Mutating a helical minibinder against PTS sugar transporter subunit IIA

The starting design was a 72-residue minibinder that laid two helices against its target, PTS sugar transporter subunit IIA from Mycoplasmopsis. All structures and binding outcomes described here came from computational prediction, and none was measured.

Target sequence: MKFEIKNLINENSIFLNVQGQSHDEVLENICIMLEKNNFIENAQKFFNALIYRENIMSTALNDQIAVPHGISSTVLKPFVALVRLENEIDWNAKDNKPVKLLFVIGTSKTDRDHQIDILQMISLLSLDEQLIEFFLKTNDTEKIKNMIDEKDLYIY

Starting binder sequence: MSPEERRRAENRRLARRIEAVMEFFRVHFRVQSAAIRAAGGGEAAERAVARLRRATERILELFRGQLKEVSR

This is the structural model for those sequences.
């Protein structure tokens, strides 16, 4: 299966102005939104998968970006959620900077081997400073989706 | 700042981002290989780790190439 970012991020997986005052609160709120939009069947189960991974070592990349990811049977199909936080939140980043933009990645156990390919794609995207700045400033999910579609953001 | 100085500053920032990405994947391999082995041992676990190692090395090689392009 070919993973292109435009097939993994849709308007219903773009969440702007996500609330929360702490790392755990933000992730819990995101899981509730993912459940509501039918990306996962159980918000608590996916939250536990994300926190288990985060507690081993922070998923912060740098420059306000983190990639929370989890493997769980509650994931209906592989997804990427583009999340912008209302507040900058401490993510225990190596550069000691807080994060504001998250790419939350979910895979099922049967799609475990694809997680690394999705992470590669997001990591390449993270190197485009102008695109990341656009994601940080734009308040319109349709414009974000259109930019993703127009940039033909794929890795393979 | 001159155009040349600006380009060098941009390249240094990009190099640091690439290095952070490469370190992220080294950690990811350690974390996931441990998880695979903890879930069950034997030849199946080692084959899964071997697949993950090959994917990780491919990714590191990709970003290593990008790092060379922005370095002097």
């Amino acid at each position: 299966m070919k993973f292109e970012i435009k097939n993994l991020i849709n308007e219903n997986s773009i969440f702007l102005n996500v609330q929360g005052q702490s790392h755990d609160e933000v992730l819990e709120n995101i899981c509730i939104m993912l459940e509501k939009n039918n990306f996962i069947e159980n918000a608590q189960k996916f939250f536990n998968a994300l926190i288990y991974r985060e507690n081993i070592m922070s998923t912060a990349l740098n420059d306000q970006i983190a990639v929370p990811h989890g493997i769980s049977s509650t994931v209906l199909k592989p997804f990427v959620a583009l999340v912008r936080l209302e507040n900058e939140i401490d993510w225990n980043a190596k550069d000691n900077k807080p994060v504001k933009l998250l790419f939350v990645i979910g895979t099922s156990k049967t799609d475990r081997d694809h997680q690394i390919d999705i992470l590669q794609m997001i990591s390449l995207l993270s190197l485009d400073e102008q695109l990341i700045e656009f994601f940080l400033k734009t308040n319109d999910t349709e414009k974000i989706k259109n930019m993703i579609d127009e940039k033909d953001l794929y890795i393979y | 700042m001159s155009p040349e100085e600006r380009r060098r500053a941009e390249n240094r920032r990009l190099a640091r981002r690439i290095e952070a990405v490469m370190e992220f994947f080294r950690v990811h391999f350690r974390v996931q290989s441990a998880a695979i082995r903890a879930a069950g041992g034997g030849e199946a676990a080692e084959r899964a780790v071997a697949r993950l190692r090959r994917a990780t090395e491919r990714i590191l090689e990709l970003f290593r190439g990008q790092l060379k392009e922005v370095s002097r």

On the binder's first helix, Phe24 sat among target Thr59, Leu61, Val67, His69 and Leu119, while Phe25 lay along the target helix bearing Ile116, Gln120 and Ser123. The binder's second helix met that same helix through residues including Leu52, Ile59 and Phe63. Around this largely hydrophobic centre, binder arginines formed salt bridges with target Asp113, Asp117 and Glu129.

What p.Phe25Trp did to predicted binding was weaken it. Binder Phe25 had rested against target Ile116, Leu119, Gln120 and Ser123. Tryptophan hydrogen-bonded to the target's Gln120 but traded its Ile116 and Leu119 for Leu124 and Leu127, and the binder sat differently. The larger ring probably did not fit the original space. The starting design remained the running best.

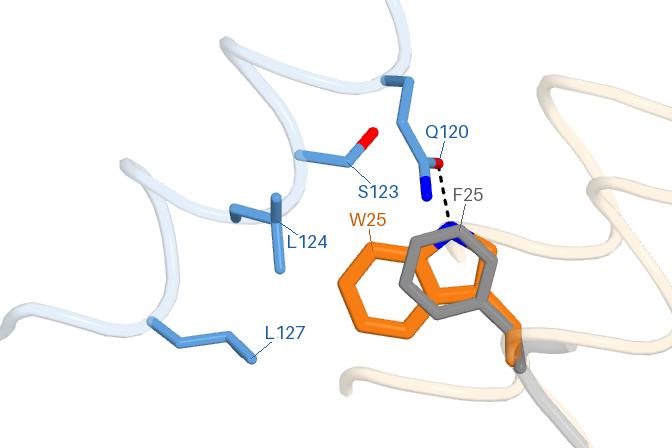
The p.Phe25Trp site, with the old binder laid onto the new pose, the old side chain gray, the new one orange, and target Gln120, Ser123, Leu124 and Leu127 blue. Only one of the repeated predictions is pictured each time, with dashes for its possible hydrogen bonds; the text follows the consensus of the predictions, so the two can differ.

When p.Phe24Tyr and p.Leu62Ala were made together, the binder was predicted to bind far worse. Binder Tyr24 kept target Thr59, Leu61 and Val67 but lost His69 and Leu119. On the second helix, binder Leu62 had covered target Gln120 and Leu124, whereas alanine only grazed Gln120. Both mutations reduced packing, so neither could be blamed alone.

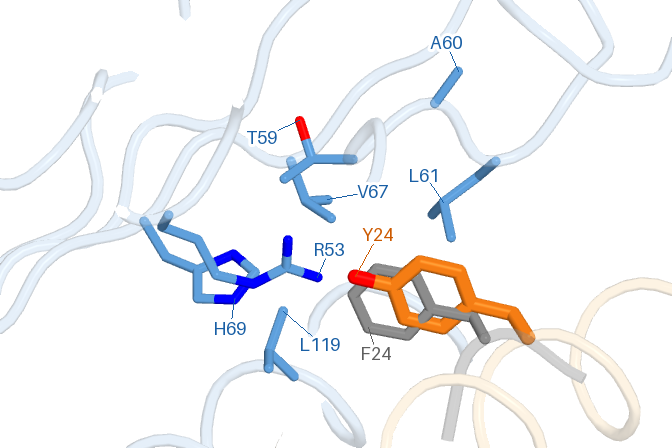
The p.Phe24Tyr site with target residues including Thr59, Leu61, Val67, His69 and Leu119.

Once p.Ile18Asp was introduced, the modelled binder held the target more loosely. Binder Ile18, on the first helix, had leaned on target Leu127. In a changed pose, aspartate instead hydrogen-bonded to target His69 and touched Leu119. Burying a charge against leucine is costly, which may have disfavored the original arrangement.

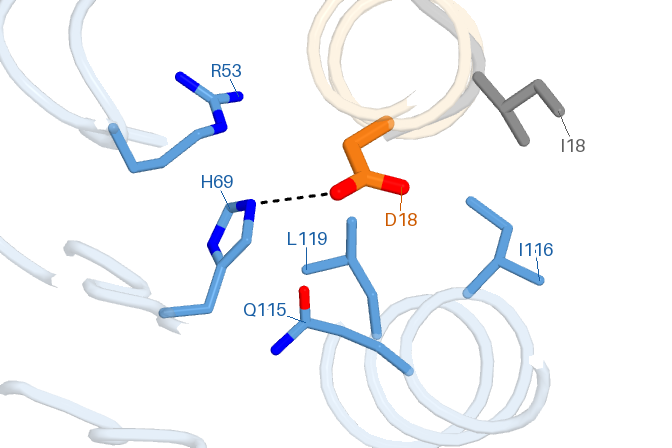
The p.Ile18Asp site near target His69, Gln115 and Leu119, with the old binder laid onto the new pose.

The computed effect of p.Ala20Tyr with p.Thr56Ile was to weaken binding. Both original residues had hardly reached the target. Binder Tyr20 now hydrogen-bonded to the backbone of target Ala60 and Lys94, and binder Ile56 met target Ile116. However, binder Val21, His28 and Arg58 lost their respective links to target Ser123, Gln115 and Asp117. The new contacts apparently did not repay those lost.

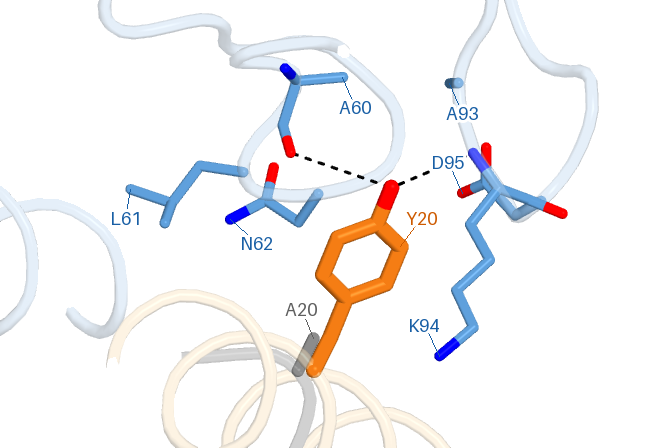
The p.Ala20Tyr site with target Ala60, Leu61, Lys94 and Asp95.

With p.Arg51Ala and p.Phe63Glu, the binder was expected to bind far worse. Binder Arg51 had formed a salt bridge with target Asp113, and binder Phe63 had covered target Ser123, Leu124 and Leu127. The mutant could not be placed reliably, so its contacts were unknown. Removing a charge pair and bringing a carboxylate to a greasy patch were both plausible causes.

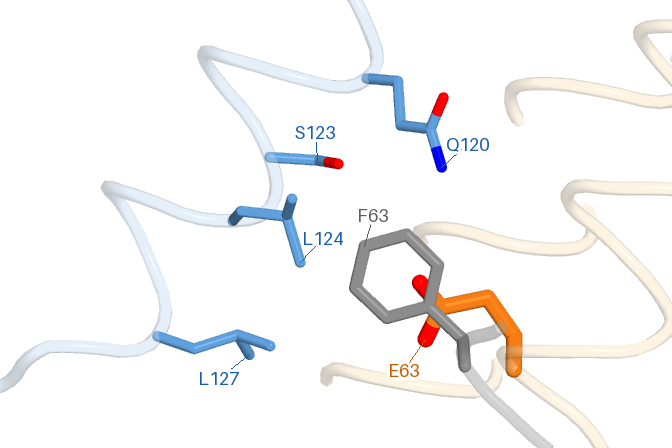
The p.Phe63Glu site with target Gln120, Ser123, Leu124 and Leu127.

Once p.Glu10Arg was in place, the binder was predicted to bind more tightly. Binder Glu10, early in the first helix, had made no consistent contact, and arginine only brushed target Glu129. Such a light touch explained little, but reversing a negative charge near an acidic residue probably improved the electrostatics. This mutant became the running best.

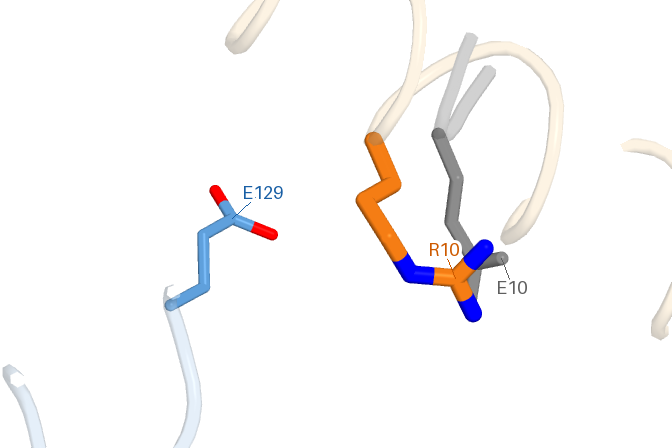
The p.Glu10Arg site with target Glu129.

What p.Phe24Tyr and p.Leu62Phe did to modelled binding was weaken it. Binder Tyr24 hydrogen-bonded to the backbone of target Thr59 and Ala60, but again gave up His69 and Leu119. Binder Phe62 kept target Leu124 and lost Gln120. The tyrosine hydroxyl may have drawn its ring toward the target loop at the expense of packing, although the pairing left that uncertain.

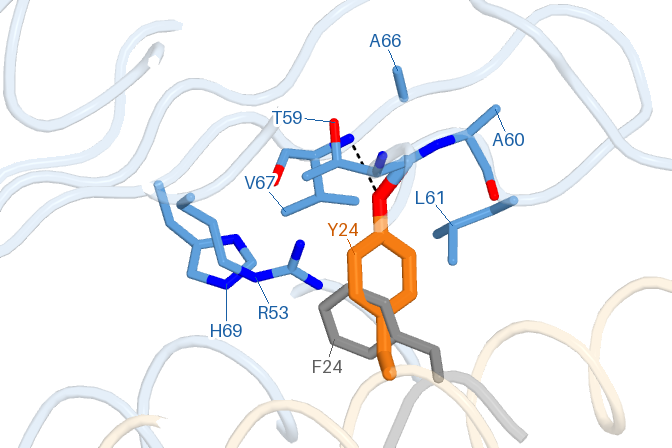
The p.Phe24Tyr site with target Thr59, Ala60, Leu61, Val67 and His69.

When p.Val21Leu and p.Ala55Lys were made, the binder was predicted to bind better. Binder Leu21 kept valine's contacts with target Leu61 and Ser123, and its extra length reached Leu127. On the second helix, binder Lys55 kept alanine's contact with target Ile116, adding a salt bridge to Asp117 and a hydrogen bond to the Asp113 backbone. Lysine suits such a border, having a hydrocarbon stem and a charged tip.

Elsewhere, binder Gln32 gained a hydrogen bond to target Gln115, while binder Leu14, Arg58 and Leu62 lost their respective links to target Leu127, Asp117 and Gln120. The mutations' contributions could not be separated, and both joined Arg10 in the running best.

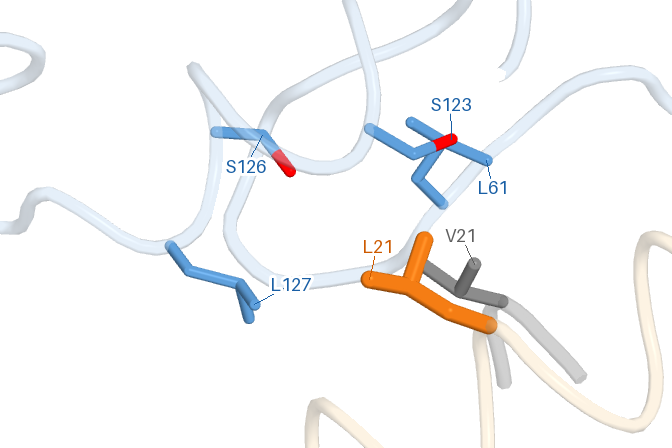
The p.Val21Leu site with target Leu61, Ser123, Ser126 and Leu127.

Once p.Ile59Val was introduced, the modelled binder bound about as before. Valine met target Ile116 and Gln120 just as isoleucine had, suggesting that the extra methyl group was dispensable. Binder Leu62 and Phe63 gained some packing, while binder Gln32 lost its hydrogen bond. The mutation was not kept.

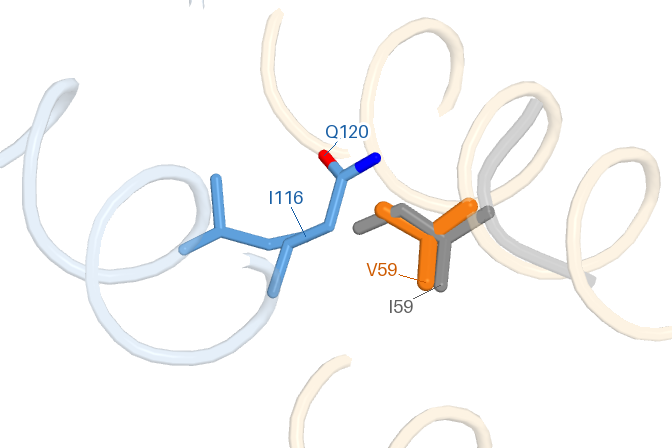
The p.Ile59Val site with target Ile116 and Gln120.

The predicted effect of p.Leu52Ala with p.Leu62Tyr was weaker binding. Binder Leu52 had pressed against target Ile116, which alanine no longer reached, while binder Tyr62 preserved the contact with target Leu124. Binder Gln32 again lost its hydrogen bond. Uncovering part of target Ile116 seemed a likely cost, though the tyrosine could also have contributed.

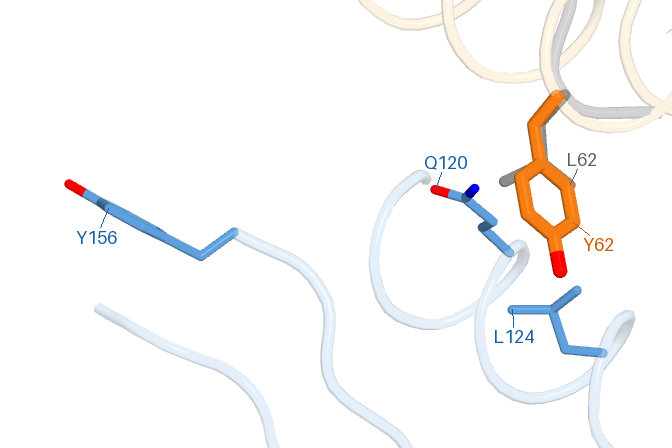
The p.Leu62Tyr site with target Gln120, Leu124 and Tyr156.

With p.Leu21Phe and p.Leu52Ile, the binder was computed to bind far worse. Binder Phe21 touched target Leu61, Ser123 and Leu127, as leucine had, while binder Ile52 only skimmed target Asp113 and Ile116. The contacts alone did not explain so large a drop. The ring may have crowded its site, or isoleucine's branching near the backbone may have spoiled the fit against target Ile116.

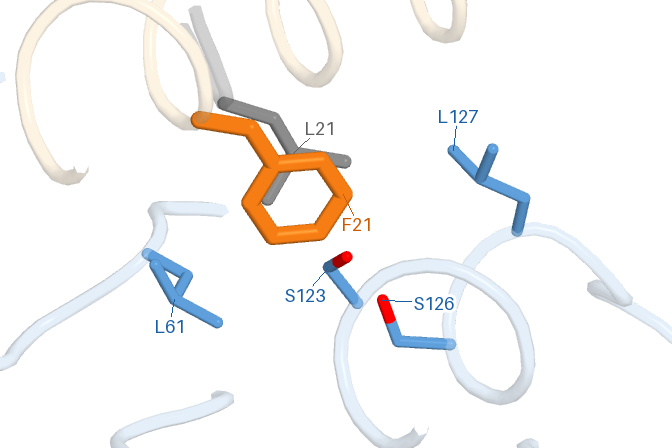
The p.Leu21Phe site with target Leu61, Ser123, Ser126 and Leu127.

Once p.Phe25Val was made, the binder was predicted to bind far more loosely. Phenylalanine had spanned target Ile116, Leu119, Gln120 and Ser123, whereas valine scarcely reached Ile116. Binder His28 and Gln32 also lost their hydrogen bonds to target Gln115, and new packing elsewhere did not compensate. Together with the tryptophan mutant, this suggested a site closely matched to a phenyl ring.

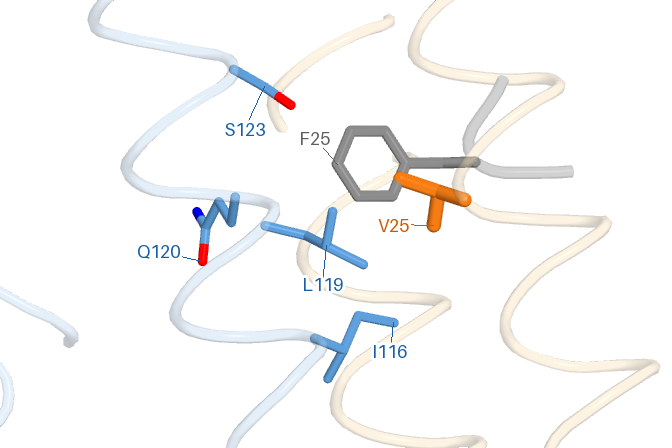
The p.Phe25Val site with target Ile116, Leu119, Gln120 and Ser123.

What p.Arg17Glu and p.Phe24Asn did to computed binding was weaken it. Binder Arg17, on the first helix, had formed a salt bridge with target Asp63, hydrogen-bonded to the Ser126 backbone and lain against Leu127. Neither new residue held a lasting contact, and the pose changed. Glutamate was probably repelled by this acidic region, and asparagine was probably too small and polar to replace the ring.

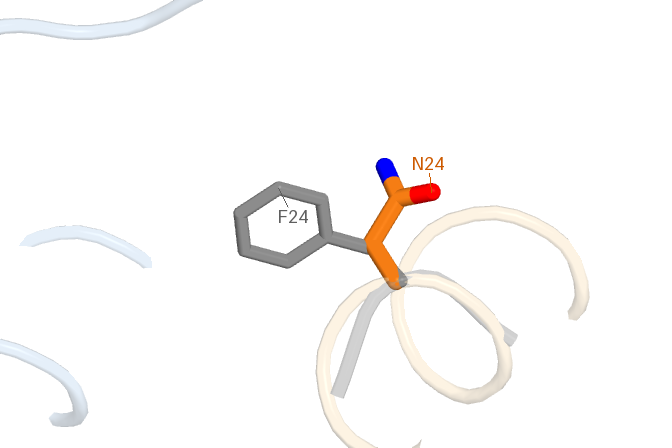
The p.Phe24Asn site, with the old binder laid onto the new pose and no target residue close enough to draw.

When p.Glu61Ala was made, the binder was expected to bind about equally well. Neither side chain engaged the target from this second-helix position, so there was little to gain or lose. The running best kept its glutamate.

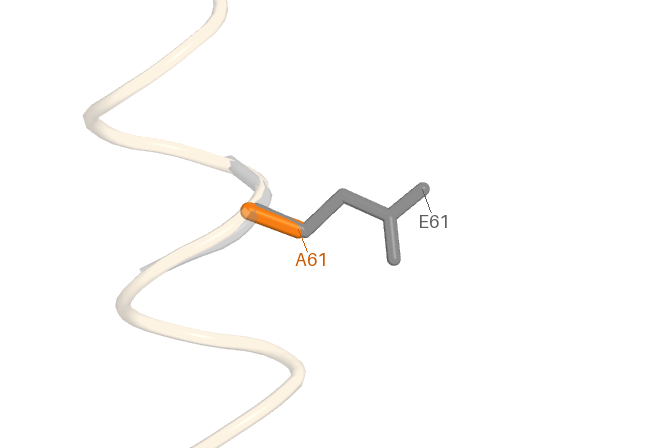
The p.Glu61Ala site, with no target residue close enough to draw.

Once p.Phe24Met and p.Gln32Glu were introduced, the modelled binder held the target more tightly. Binder Met24 let go of target Thr59 and Leu61 but kept Val67, His69 and Leu119, the last two being those that tyrosine had lost. Binder Glu32 exchanged glutamine's hydrogen bond to target Gln115 for a salt bridge with Arg112. Binder Leu14 also regained target Leu127, and binder Arg16 and Arg17 gained hydrogen bonds to target Asn62 and Leu61, though Arg17 lost its packing against target Asp63.

Flexible methionine may have let the helix settle, and the new charge pair may have anchored it, but neither effect was isolated. Both mutations entered the running best.

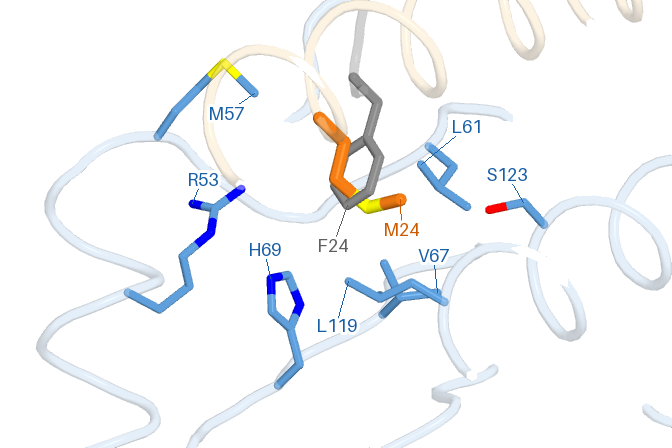
The p.Phe24Met site with target residues including Leu61, Val67, His69 and Leu119.

The effect of p.Pro3Arg with p.Ile59Val was to leave predicted binding about as it was. Binder position 3 made no regular target contact in either form, and binder Val59 again retained target Ile116 and Gln120. Contacts gained by binder Lys55 and Leu62 came with the loss of binder Leu21's reach to target Leu127. Neither mutation was carried forward.

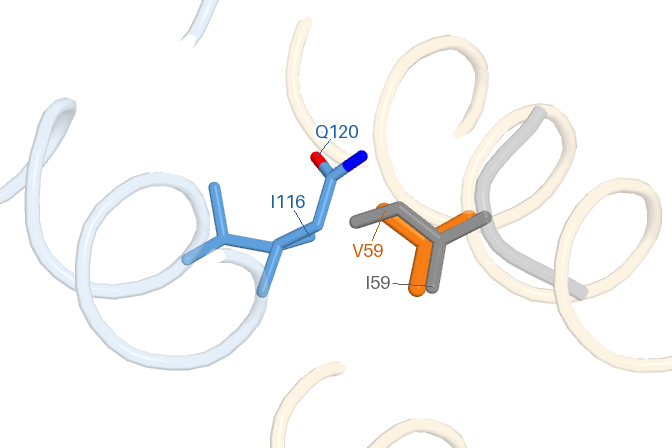
The p.Ile59Val site beside target Ile116 and Gln120.

With p.Arg16Leu and p.Leu62Phe, the binder was predicted to bind about equally well. Binder Leu16 lay against target Asn62 and kept the hydrogen bond to it, which ran through the backbone and needed no arginine. Binder Phe62 met target Leu124 more fully than leucine had, but binder Phe63 lost that residue, and binder Arg17 and Leu21 lost target Leu127. Packing seemed merely redistributed, and the running best stood.

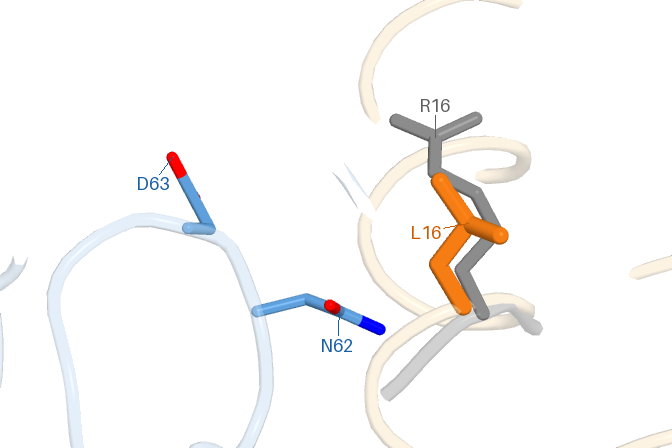
The p.Arg16Leu site with target Asn62 and Asp63.

Once p.Ile36Leu was made, the modelled binder bound much as before. Both side chains only grazed target Arg112 from the far end of the first helix, so their shape apparently mattered little. Isoleucine was retained.

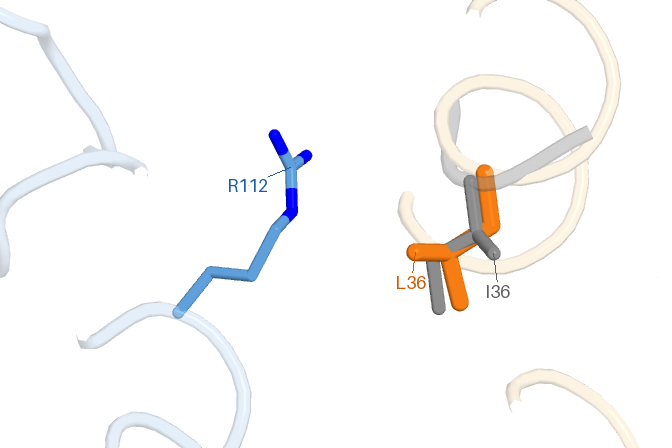
The p.Ile36Leu site with target Arg112.

What p.Lys55Thr did to predicted binding was leave it roughly unchanged. Threonine kept the contact with target Ile116 but lost the salt bridge to Asp117. That bridge therefore seemed dispensable here, hinting that p.Val21Leu had mattered more in the earlier pair, without proving it. Lysine was retained.

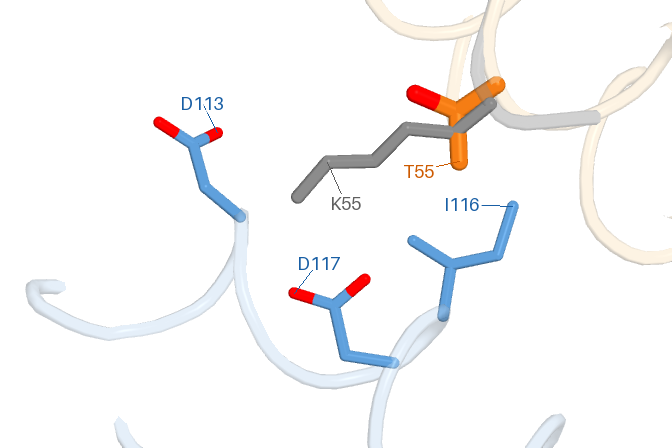
The p.Lys55Thr site with target Asp113, Ile116 and Asp117.

The best design overall carried p.Glu10Arg, p.Val21Leu, p.Phe24Met, p.Gln32Glu and p.Ala55Lys. It was predicted to bind far better than the start, with a confidently modelled interface in which binder Arg10 now formed a salt bridge with target Glu129.

Final binder sequence: MSPEERRRARNRRLARRIEALMEMFRVHFRVESAAIRAAGGGEAAERAVARLRRKTERILELFRGQLKEVSR

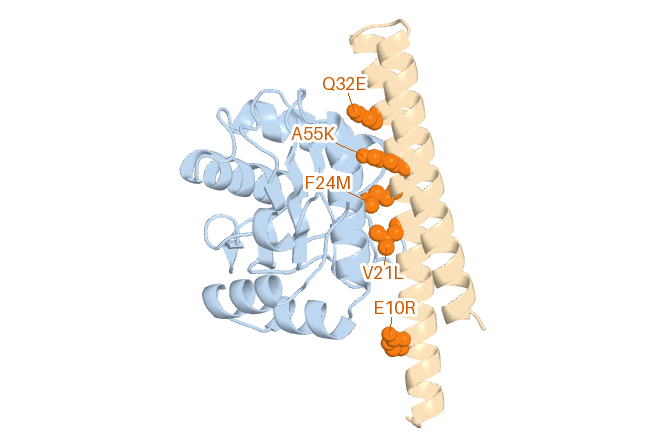
The whole final complex, with the target pale blue, the binder pale orange and the side chains that differ from the start as orange spheres.

The predictions favored a closely fitted hydrophobic centre along the target helix from Ile116 to Leu127. The clearest preference was for phenylalanine at binder position 25, with a nonpolar residue such as isoleucine at 18. Paired mutations pointed less directly to leucine at binder positions 21 and 52, phenylalanine at 63, and methionine at 24, where it reached target His69 and Leu119. Around the rim, the favored designs matched the target's charges, with binder arginines at 10, 13 and 17 near target Glu129 and Asp63, binder Arg51 opposite target Asp113, and binder Glu32 opposite target Arg112.

Binder positions 3, 16, 36, 55, 59 and 61 tolerated the substitutions tried. The predictions disfavored tryptophan or valine at binder position 25, and designs with tyrosine or asparagine at 24 or an acidic residue at 17, 18 or 63, all three facing target Leu127. Above all, they favored preserving the central packing over adding hydrogen bonds at its expense.